# Tuning a minibinder against a DUF6894 protein

The target is a DUF6894 domain-containing protein from Alphaproteobacteria, or possibly one domain of it: MGRFYFHLKSAGVVIPDEEGQDLPSLSVAQCEALSSARELLANAIKAGRSELPESFVIADEEGRVLDTIQLATVRPKSLNK

The starting binder has 70 residues: QSPIARARFRLESALEMKAIRLSRRYRAGGRYTERLLARIRELLEEADRAESEEELAEVDREFREFRRSL

Here is the predicted structure of the unmutated complex.
Amino acid sequence: MGRFYFHLKSAGVVIPDEEGQDLPSLSVAQCEALSSARELLANAIKAGRSELPESFVIADEEGRVLDTIQLATVRPKSLNK
Amino acid sequence: QSPIARARFRLESALEMKAIRLSRRYRAGGRYTERLLARIRELLEEADRAESEEELAEVDREFREFRRSL
């Protein structure tokens, strides 16, 4: 059990997670981040947004980066229709 | 990139993440969760329609008030 922070990063902009989430493990936190990235992509498509964050950063309470997930790696093939 | 477009992007990304977190925290959906998500959707629409950094700052202030009320 640990507290994980899910920051968004794009083109010199950091959107910090000020709240964090208590999760059983880093493996679960990674699953949560992948699911969130897919939802962000889906929501951006539905809203017609032209810009998306580039990555999720998983950090601990001390600010140490535990993993970085590029949103490009979760992009569905049907994005271009 | 214009300062307005950057401010909108930052605000909308934060709003979307809050919506995702809320729907996960209250997995069953419930009427309370639906009301919270509807408020975030209203703020997203306001951010989309904003034509100045001042208008985006007002939406951001409403978002902070929303978070404080939780």

The binder's first helix lies across a site with a hydrophobic patch (target L8, I15, L40, P53 and F56), bordered by acidic residues (target E19, E32, E39 and E51) and by target R49. All structures and outcomes here come from a prediction model, with no experimental check.

Mutations are always in the binder. Each mutant is compared with the baseline, the best design so far.

## S13->R

Problem: What happens when a small serine in helix 1 becomes a long, positive arginine?

Solution: The predicted effect is about neutral, so the baseline stays. Serine touches target I15, and arginine also reaches target L8 and R49. Its charge sits close to that of target R49, and binder F9 loses target L52 and P53, which may cancel the gain.

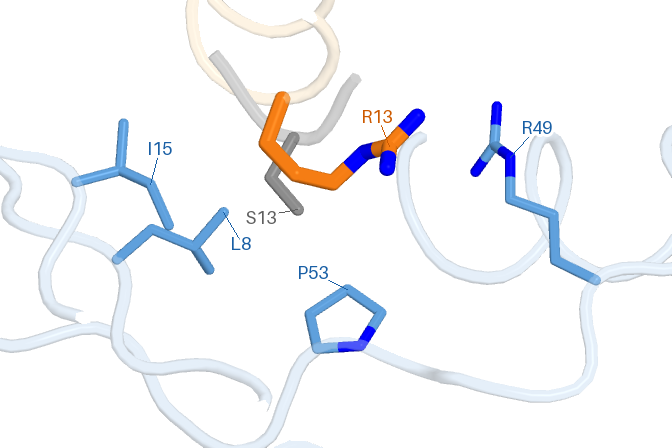
S13->R beside target L8, I15 and R49, with the old side chain gray, the new one orange and target residues blue. These views use one predicted model apiece and draw its polar contacts as dashes; the text goes by what most predictions agree on, which may be fewer bonds.

## E16->L, I20->W and R39->M

Problem: How do leucine and tryptophan in helix 1, plus methionine in helix 2, affect the design?

Solution: The mutant ranks far worse and is discarded. In the baseline, E16 hydrogen-bonds to target N43 and forms a salt bridge with target R49, I20 rests on target S36, E39 and L40, and R39 has no lasting contact. The model cannot place the mutant reliably, so lost polar bonds and crowding by tryptophan are only possible causes.

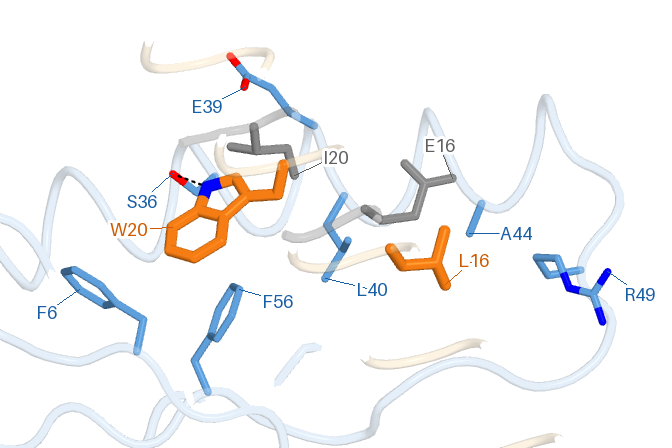
I20->W and E16->L near target S36, E39, L40 and R49.

## S13->M

Problem: What does methionine do at position 13?

Solution: It comes out ahead in the prediction and becomes the baseline. Methionine keeps serine's contact with target I15 and extends to target P53. It probably suits this hydrophobic patch because it offers reach without arginine's charge.

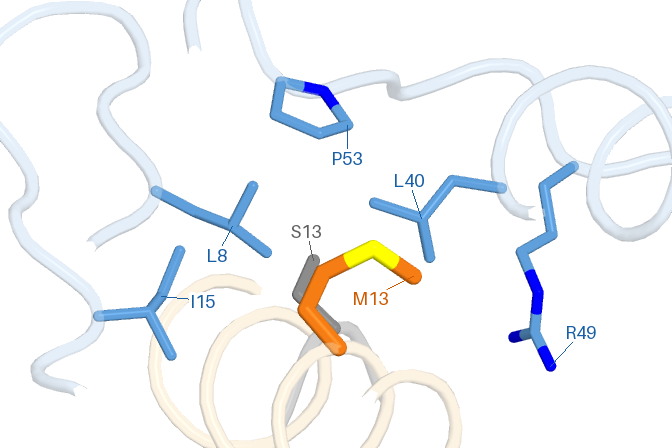
S13->M with target I15, P53 and their neighbors.

## E12->Q, E16->D and I20->K

Problem: What follows from neutralizing one glutamate, shortening another and adding a lysine, all in helix 1?

Solution: The combination is computed to be strongly unfavorable and is dropped. Binder Q12 still touches target R49 but loses the salt bridge. Binder D16 keeps its bridge to that arginine but loses the hydrogen bond to target N43. Binder K20 pairs with target E32 and E39 while leaving target L40. The new charge pairs apparently cannot offset the losses.

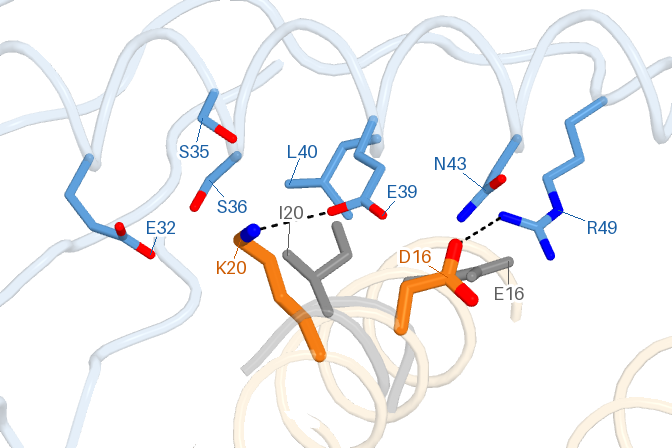
I20->K and E16->D among target E32, E39, L40, N43 and R49.

## Q1->M and A14->L

Problem: What is the effect of more hydrophobic side chains at the N-terminus and in helix 1?

Solution: The mutant ranks about level, and the baseline stands. Binder M1 lies against target E51 where glutamine made a hydrogen bond. Binder L14 settles onto target I15, which alanine only grazed. These changes may offset each other, or both may matter little.

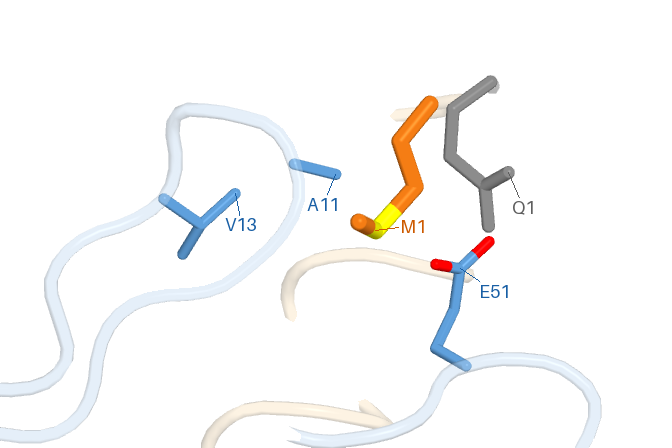
Q1->M near target V13 and E51.

## F9->V, I20->L and R64->N

Problem: How does the design respond to valine and leucine in helix 1, with asparagine in helix 3?

Solution: It falls far behind in the prediction, so the mutations are dropped. Binder F9 spans target S10, I15, E51, L52 and P53, whereas valine reaches only E51. Binder L20 keeps isoleucine's partners, and neither residue at 64 holds a contact. The missing ring is the most visible loss, though it is not tested alone here.

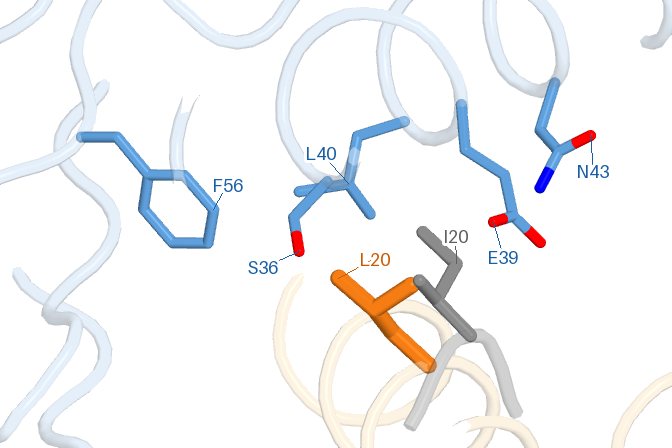
I20->L against target S36, E39 and L40.

## E12->I, A19->G and R25->Q

Problem: What comes of removing two charges from helix 1 and introducing a glycine?

Solution: The predicted effect is positive, and all three mutations enter the baseline. Binder I12 still lies against target R49, though glutamate's salt bridge is gone. Binder positions 19 and 25 have no persistent contact before or after. That bridge seems dispensable, but the contacts do not explain the gain or assign it to one mutation.

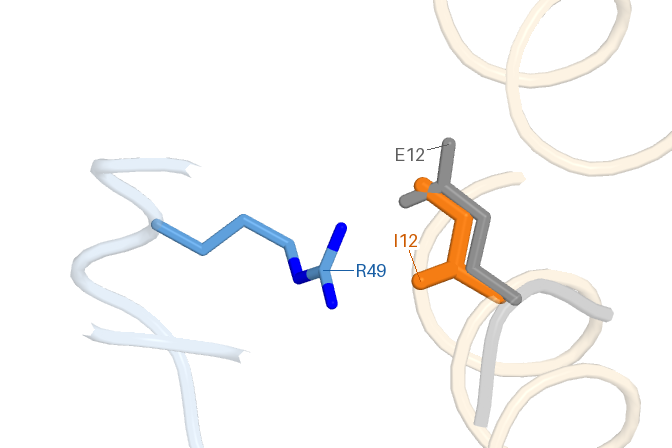
E12->I next to target R49.

## F9->N

Problem: How does a polar asparagine fare at position 9 of helix 1?

Solution: It is predicted to diminish binding and is not kept. Of the ring's partners, only target E51 remains. Binder M13 shifts toward target S10 and L52 and away from target L8 and L40, which it touches in this baseline. The ring may therefore both cover the target and help position its neighbor.

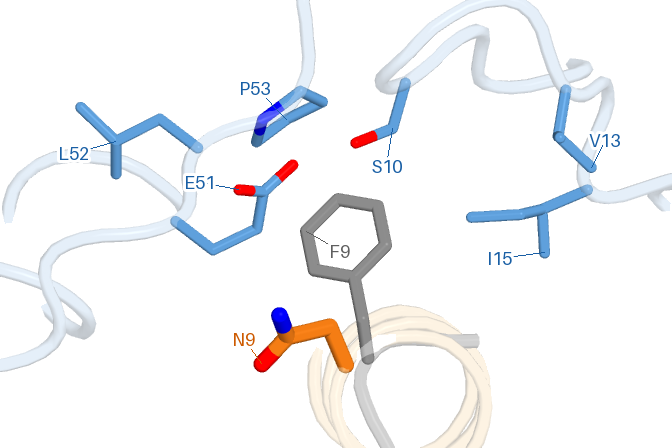
F9->N facing target S10, I15, E51, L52 and P53.

## R10->F and R24->L

Problem: What happens when two arginines in helix 1 become hydrophobic?

Solution: The mutant ranks worse, leaving the baseline unchanged. Binder F10 touches target V13 and I15, just as arginine does. Binder R24 forms salt bridges with target E32 and E39 and hydrogen bonds with target S35 and S36, while leucine only brushes this area. Losing that polar network is the likelier cause.

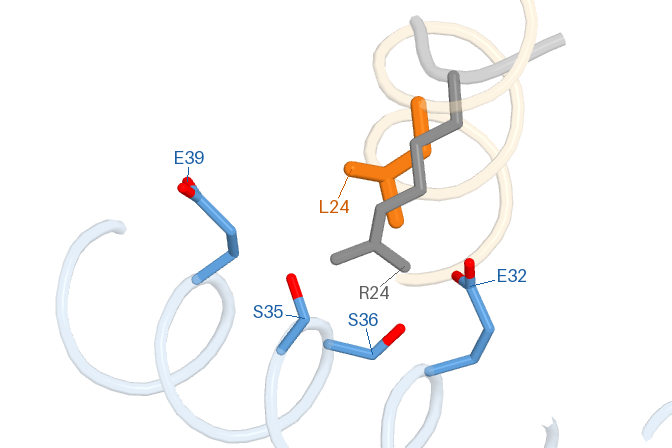
R24->L near target E32, S35, S36 and E39.

## F9->T

Problem: What about a small, branched threonine at position 9?

Solution: This mutation is computed to be unfavorable and is set aside. Threonine scarcely reaches target E51 and misses the ring's other partners. Binder M17 picks up target S36, apparently too little to compensate. Like asparagine, threonine seems too small to cover this surface.

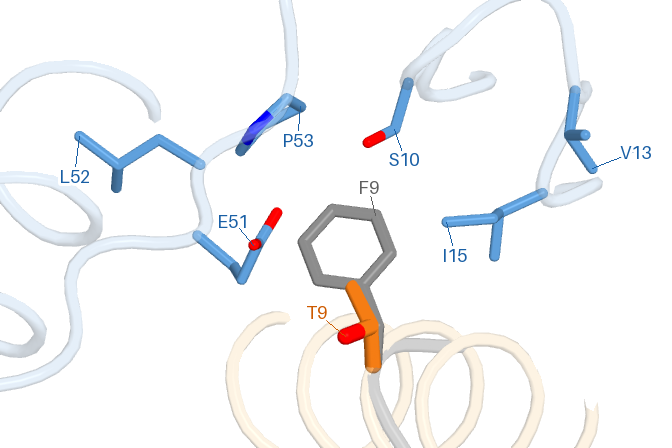
F9->T opposite target S10, I15, E51, L52 and P53.

## I20->Y and R64->M

Problem: How does tyrosine in helix 1 combine with methionine in helix 3?

Solution: The predicted effect is strongly negative, and neither is retained. Binder Y20 hydrogen-bonds to target E32 but loses isoleucine's contact with target L40. Binder R24 gives up its hydrogen bonds to target S35 and S36, perhaps displaced by the ring. Binder M64 also lacks the salt bridge that R64 makes with target E18 in this baseline.

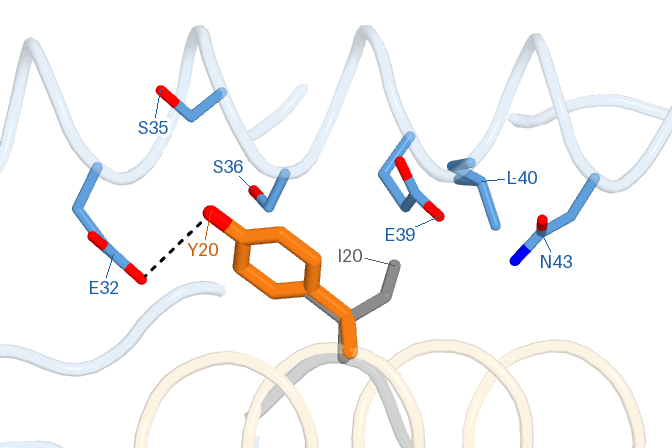
I20->Y among target E32, S35, S36, E39 and L40.

## F9->V and I20->L

Problem: What do these two helix 1 mutations do when R64 is left in place?

Solution: The mutant again ranks far worse and is discarded, so the drop does not require R64->N. Binder V9 reaches only target E51, while L20 keeps isoleucine's partners. Binder M13, E16 and M17 lose packing against target L40, N43 and L8, respectively, suggesting a looser fit along the helix.

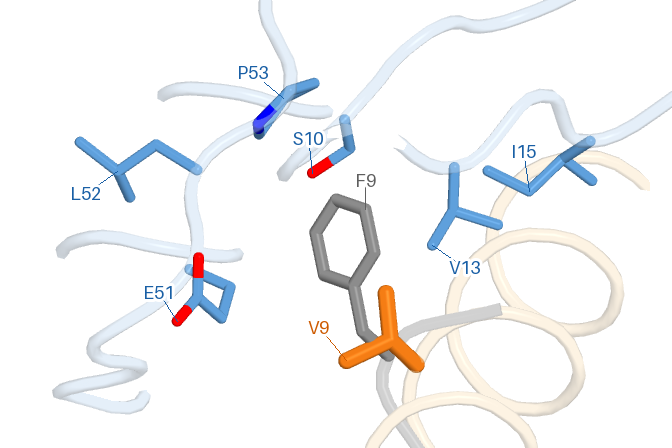
F9->V near target I15, E51, L52 and P53.

## F9->V and E16->D

Problem: What if that valine is paired with a shorter acid at position 16?

Solution: The pair comes out far behind in the prediction, and the baseline holds. Valine again keeps only target E51. Aspartate touches target L40 but loses glutamate's bonds to target N43 and R49. Shortening probably hurts at both positions, though their shares are unknown.

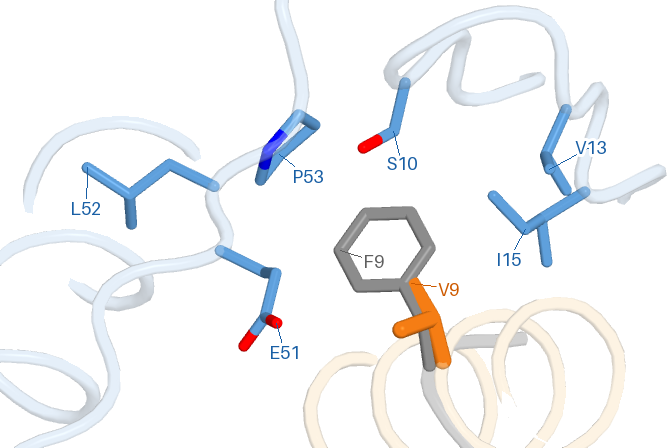
F9->V with target S10, I15, E51 and P53.

## M13->L, E16->M and K18->S

Problem: What results from leucine, methionine and serine in the middle of helix 1?

Solution: They are predicted to diminish binding sharply and are not adopted. Binder L13 keeps target L8, I15 and P53 but loses L40. Binder M16 lies against target L40, N43, A44 and R49 without glutamate's polar bonds, and S18 loses lysine's salt bridge to target E19. Packing alone may not replace these polar interactions.

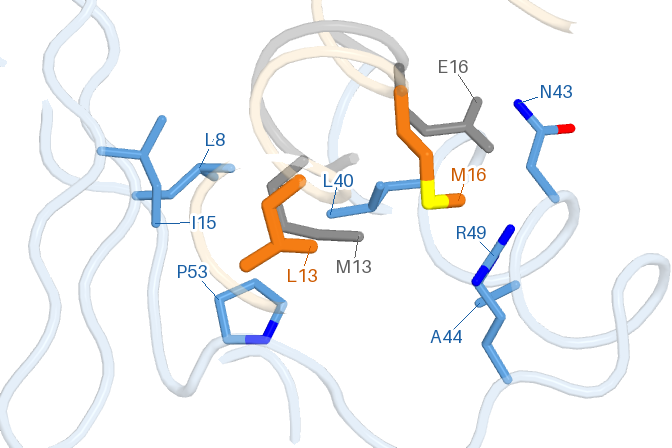
E16->M and M13->L near target L8, I15, L40, N43 and R49.

## Q1->P

Problem: What does proline do in the N-terminal loop?

Solution: The ranking hardly moves, and the baseline keeps Q1. The hydrogen bond to target E51 disappears, while binder R67 gains a salt bridge with target E19. A bond from a presumably flexible chain end may be worth little.

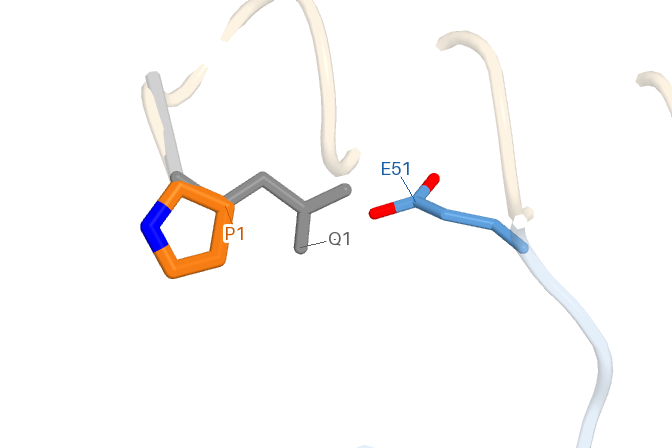
Q1->P near target E51.

## I4->A

Problem: What is the effect of trimming an isoleucine at the start of helix 1?

Solution: The mutation is computed to be roughly neutral and is not carried forward. Neither side chain stays in contact with the target, which probably explains the indifference.

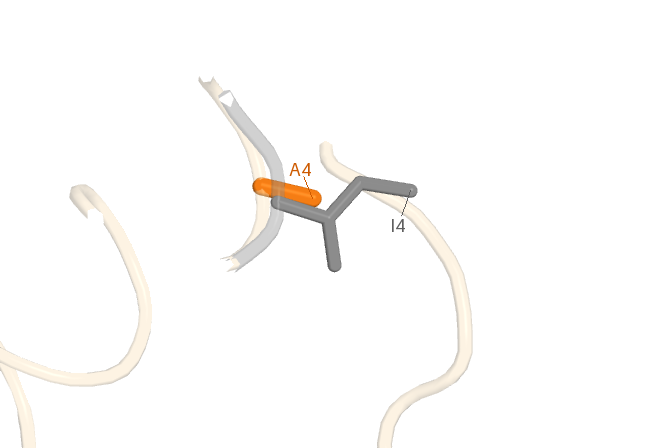
I4->A, with no target residue close enough to be drawn.

## Q1->P, K18->Q and R31->E

Problem: How does the terminal proline fare alongside a neutralized lysine in helix 1 and a charge reversal in helix 2?

Solution: The mutant ranks worse and is dropped. Binder P1 again loses target E51, Q18 only skims target E19 where lysine made a salt bridge, and position 31 remains without a stable contact. Since proline alone is neutral, the lost bridge or the reduced positive charge near an acidic site may be responsible.

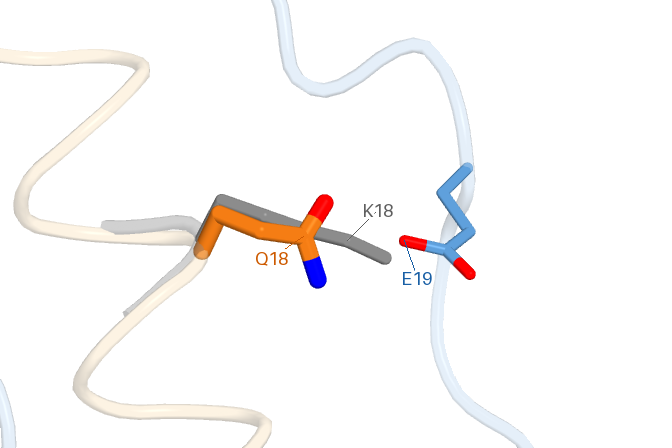
K18->Q beside target E19.

## F9->M, A14->G and I20->T

Problem: What happens with methionine, glycine and threonine along helix 1?

Solution: The predicted effect is heavily negative, so the baseline remains. Binder M9 keeps only target E51, and T20 keeps target E39 but loses S36 and L40. Binder G14, like alanine, hardly meets target I15. Thinner packing at 9 and 20 is a plausible cause, and glycine may also loosen the helix.

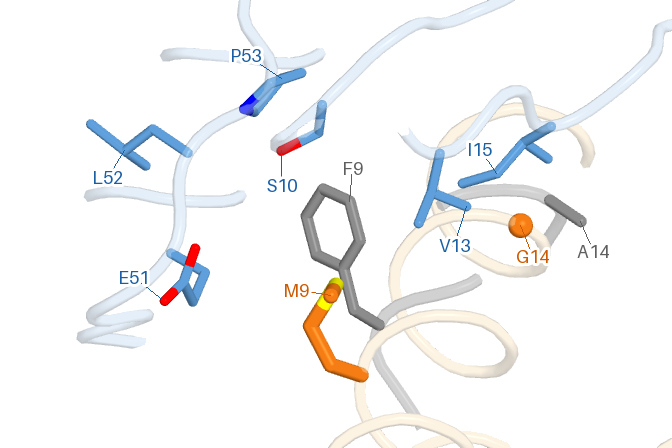
F9->M and A14->G near target S10, I15, E51 and P53.

## E16->Y and E34->R

Problem: What comes of tyrosine at position 16, together with a charge reversal in helix 2?

Solution: The pair is predicted to boost binding and becomes the baseline. Binder Y16 lies on target L40 and N43 and hydrogen-bonds to target R49, replacing glutamate's salt bridge, though the hydrogen bond to N43 is lost. Position 34 has no lasting contact either way, but binder D48 gains a salt bridge with target R49. Tyrosine may work by combining a broad ring with a polar tip, although neither mutation is tested alone.

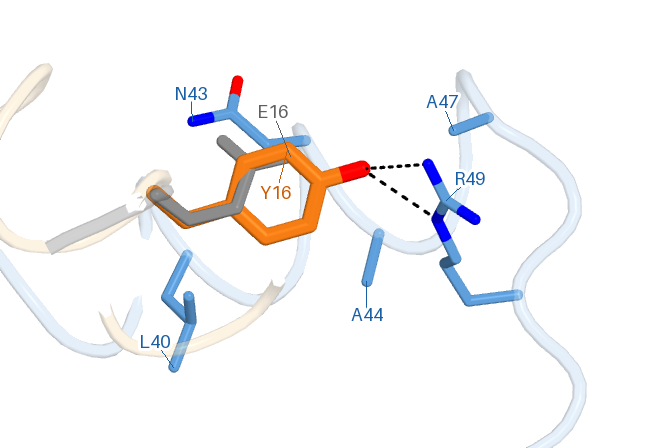
E16->Y among target L40, N43 and R49.

## What this target wants

The best design carries E12->I, S13->M, E16->Y, A19->G, R25->Q and E34->R, and it ranks far better than the start, with a confidently predicted interface: QSPIARARFRLIMALYMKGIRLSRQYRAGGRYTRRLLARIRELLEEADRAESEEELAEVDREFREFRRSL

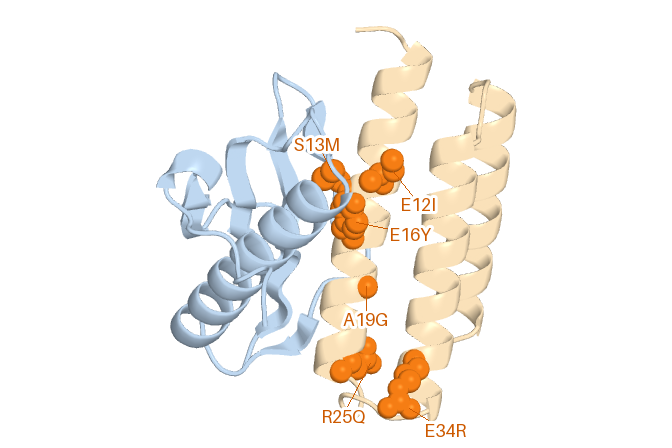
The final complex, with the target pale blue, the binder pale orange and the side chains that differ from the start as orange spheres.

The predictions favor a hydrophobic stripe along binder helix 1. Position 9 does best with phenylalanine, whose ring covers target S10, I15, E51, L52 and P53. Position 13 favors a long, uncharged methionine over target I15 and P53. Binder M17, never varied, sits on target L8, L40 and F56. Isoleucine at 20 fits against target S36, E39 and L40, and every mutant replacing it ranks far worse, though always with other mutations present.

At the edge of this stripe, position 16 appears to need both reach to target N43 and a polar group for target R49, as tyrosine and glutamate provide. Position 12 does not seem to need an acid. Toward the target's acidic residues, the predictions favor positive side chains, notably binder R24 at target E32 and E39 and K18 at target E19. Binder R21 and R67, also untested, add further salt bridges.

Positions 1 and 4 look tolerant. The changes to avoid, as far as these predictions show, are removing the ring at 9, replacing isoleucine at 20, putting a short or purely hydrophobic residue at 16, and stripping the positive charges that face the acidic rim.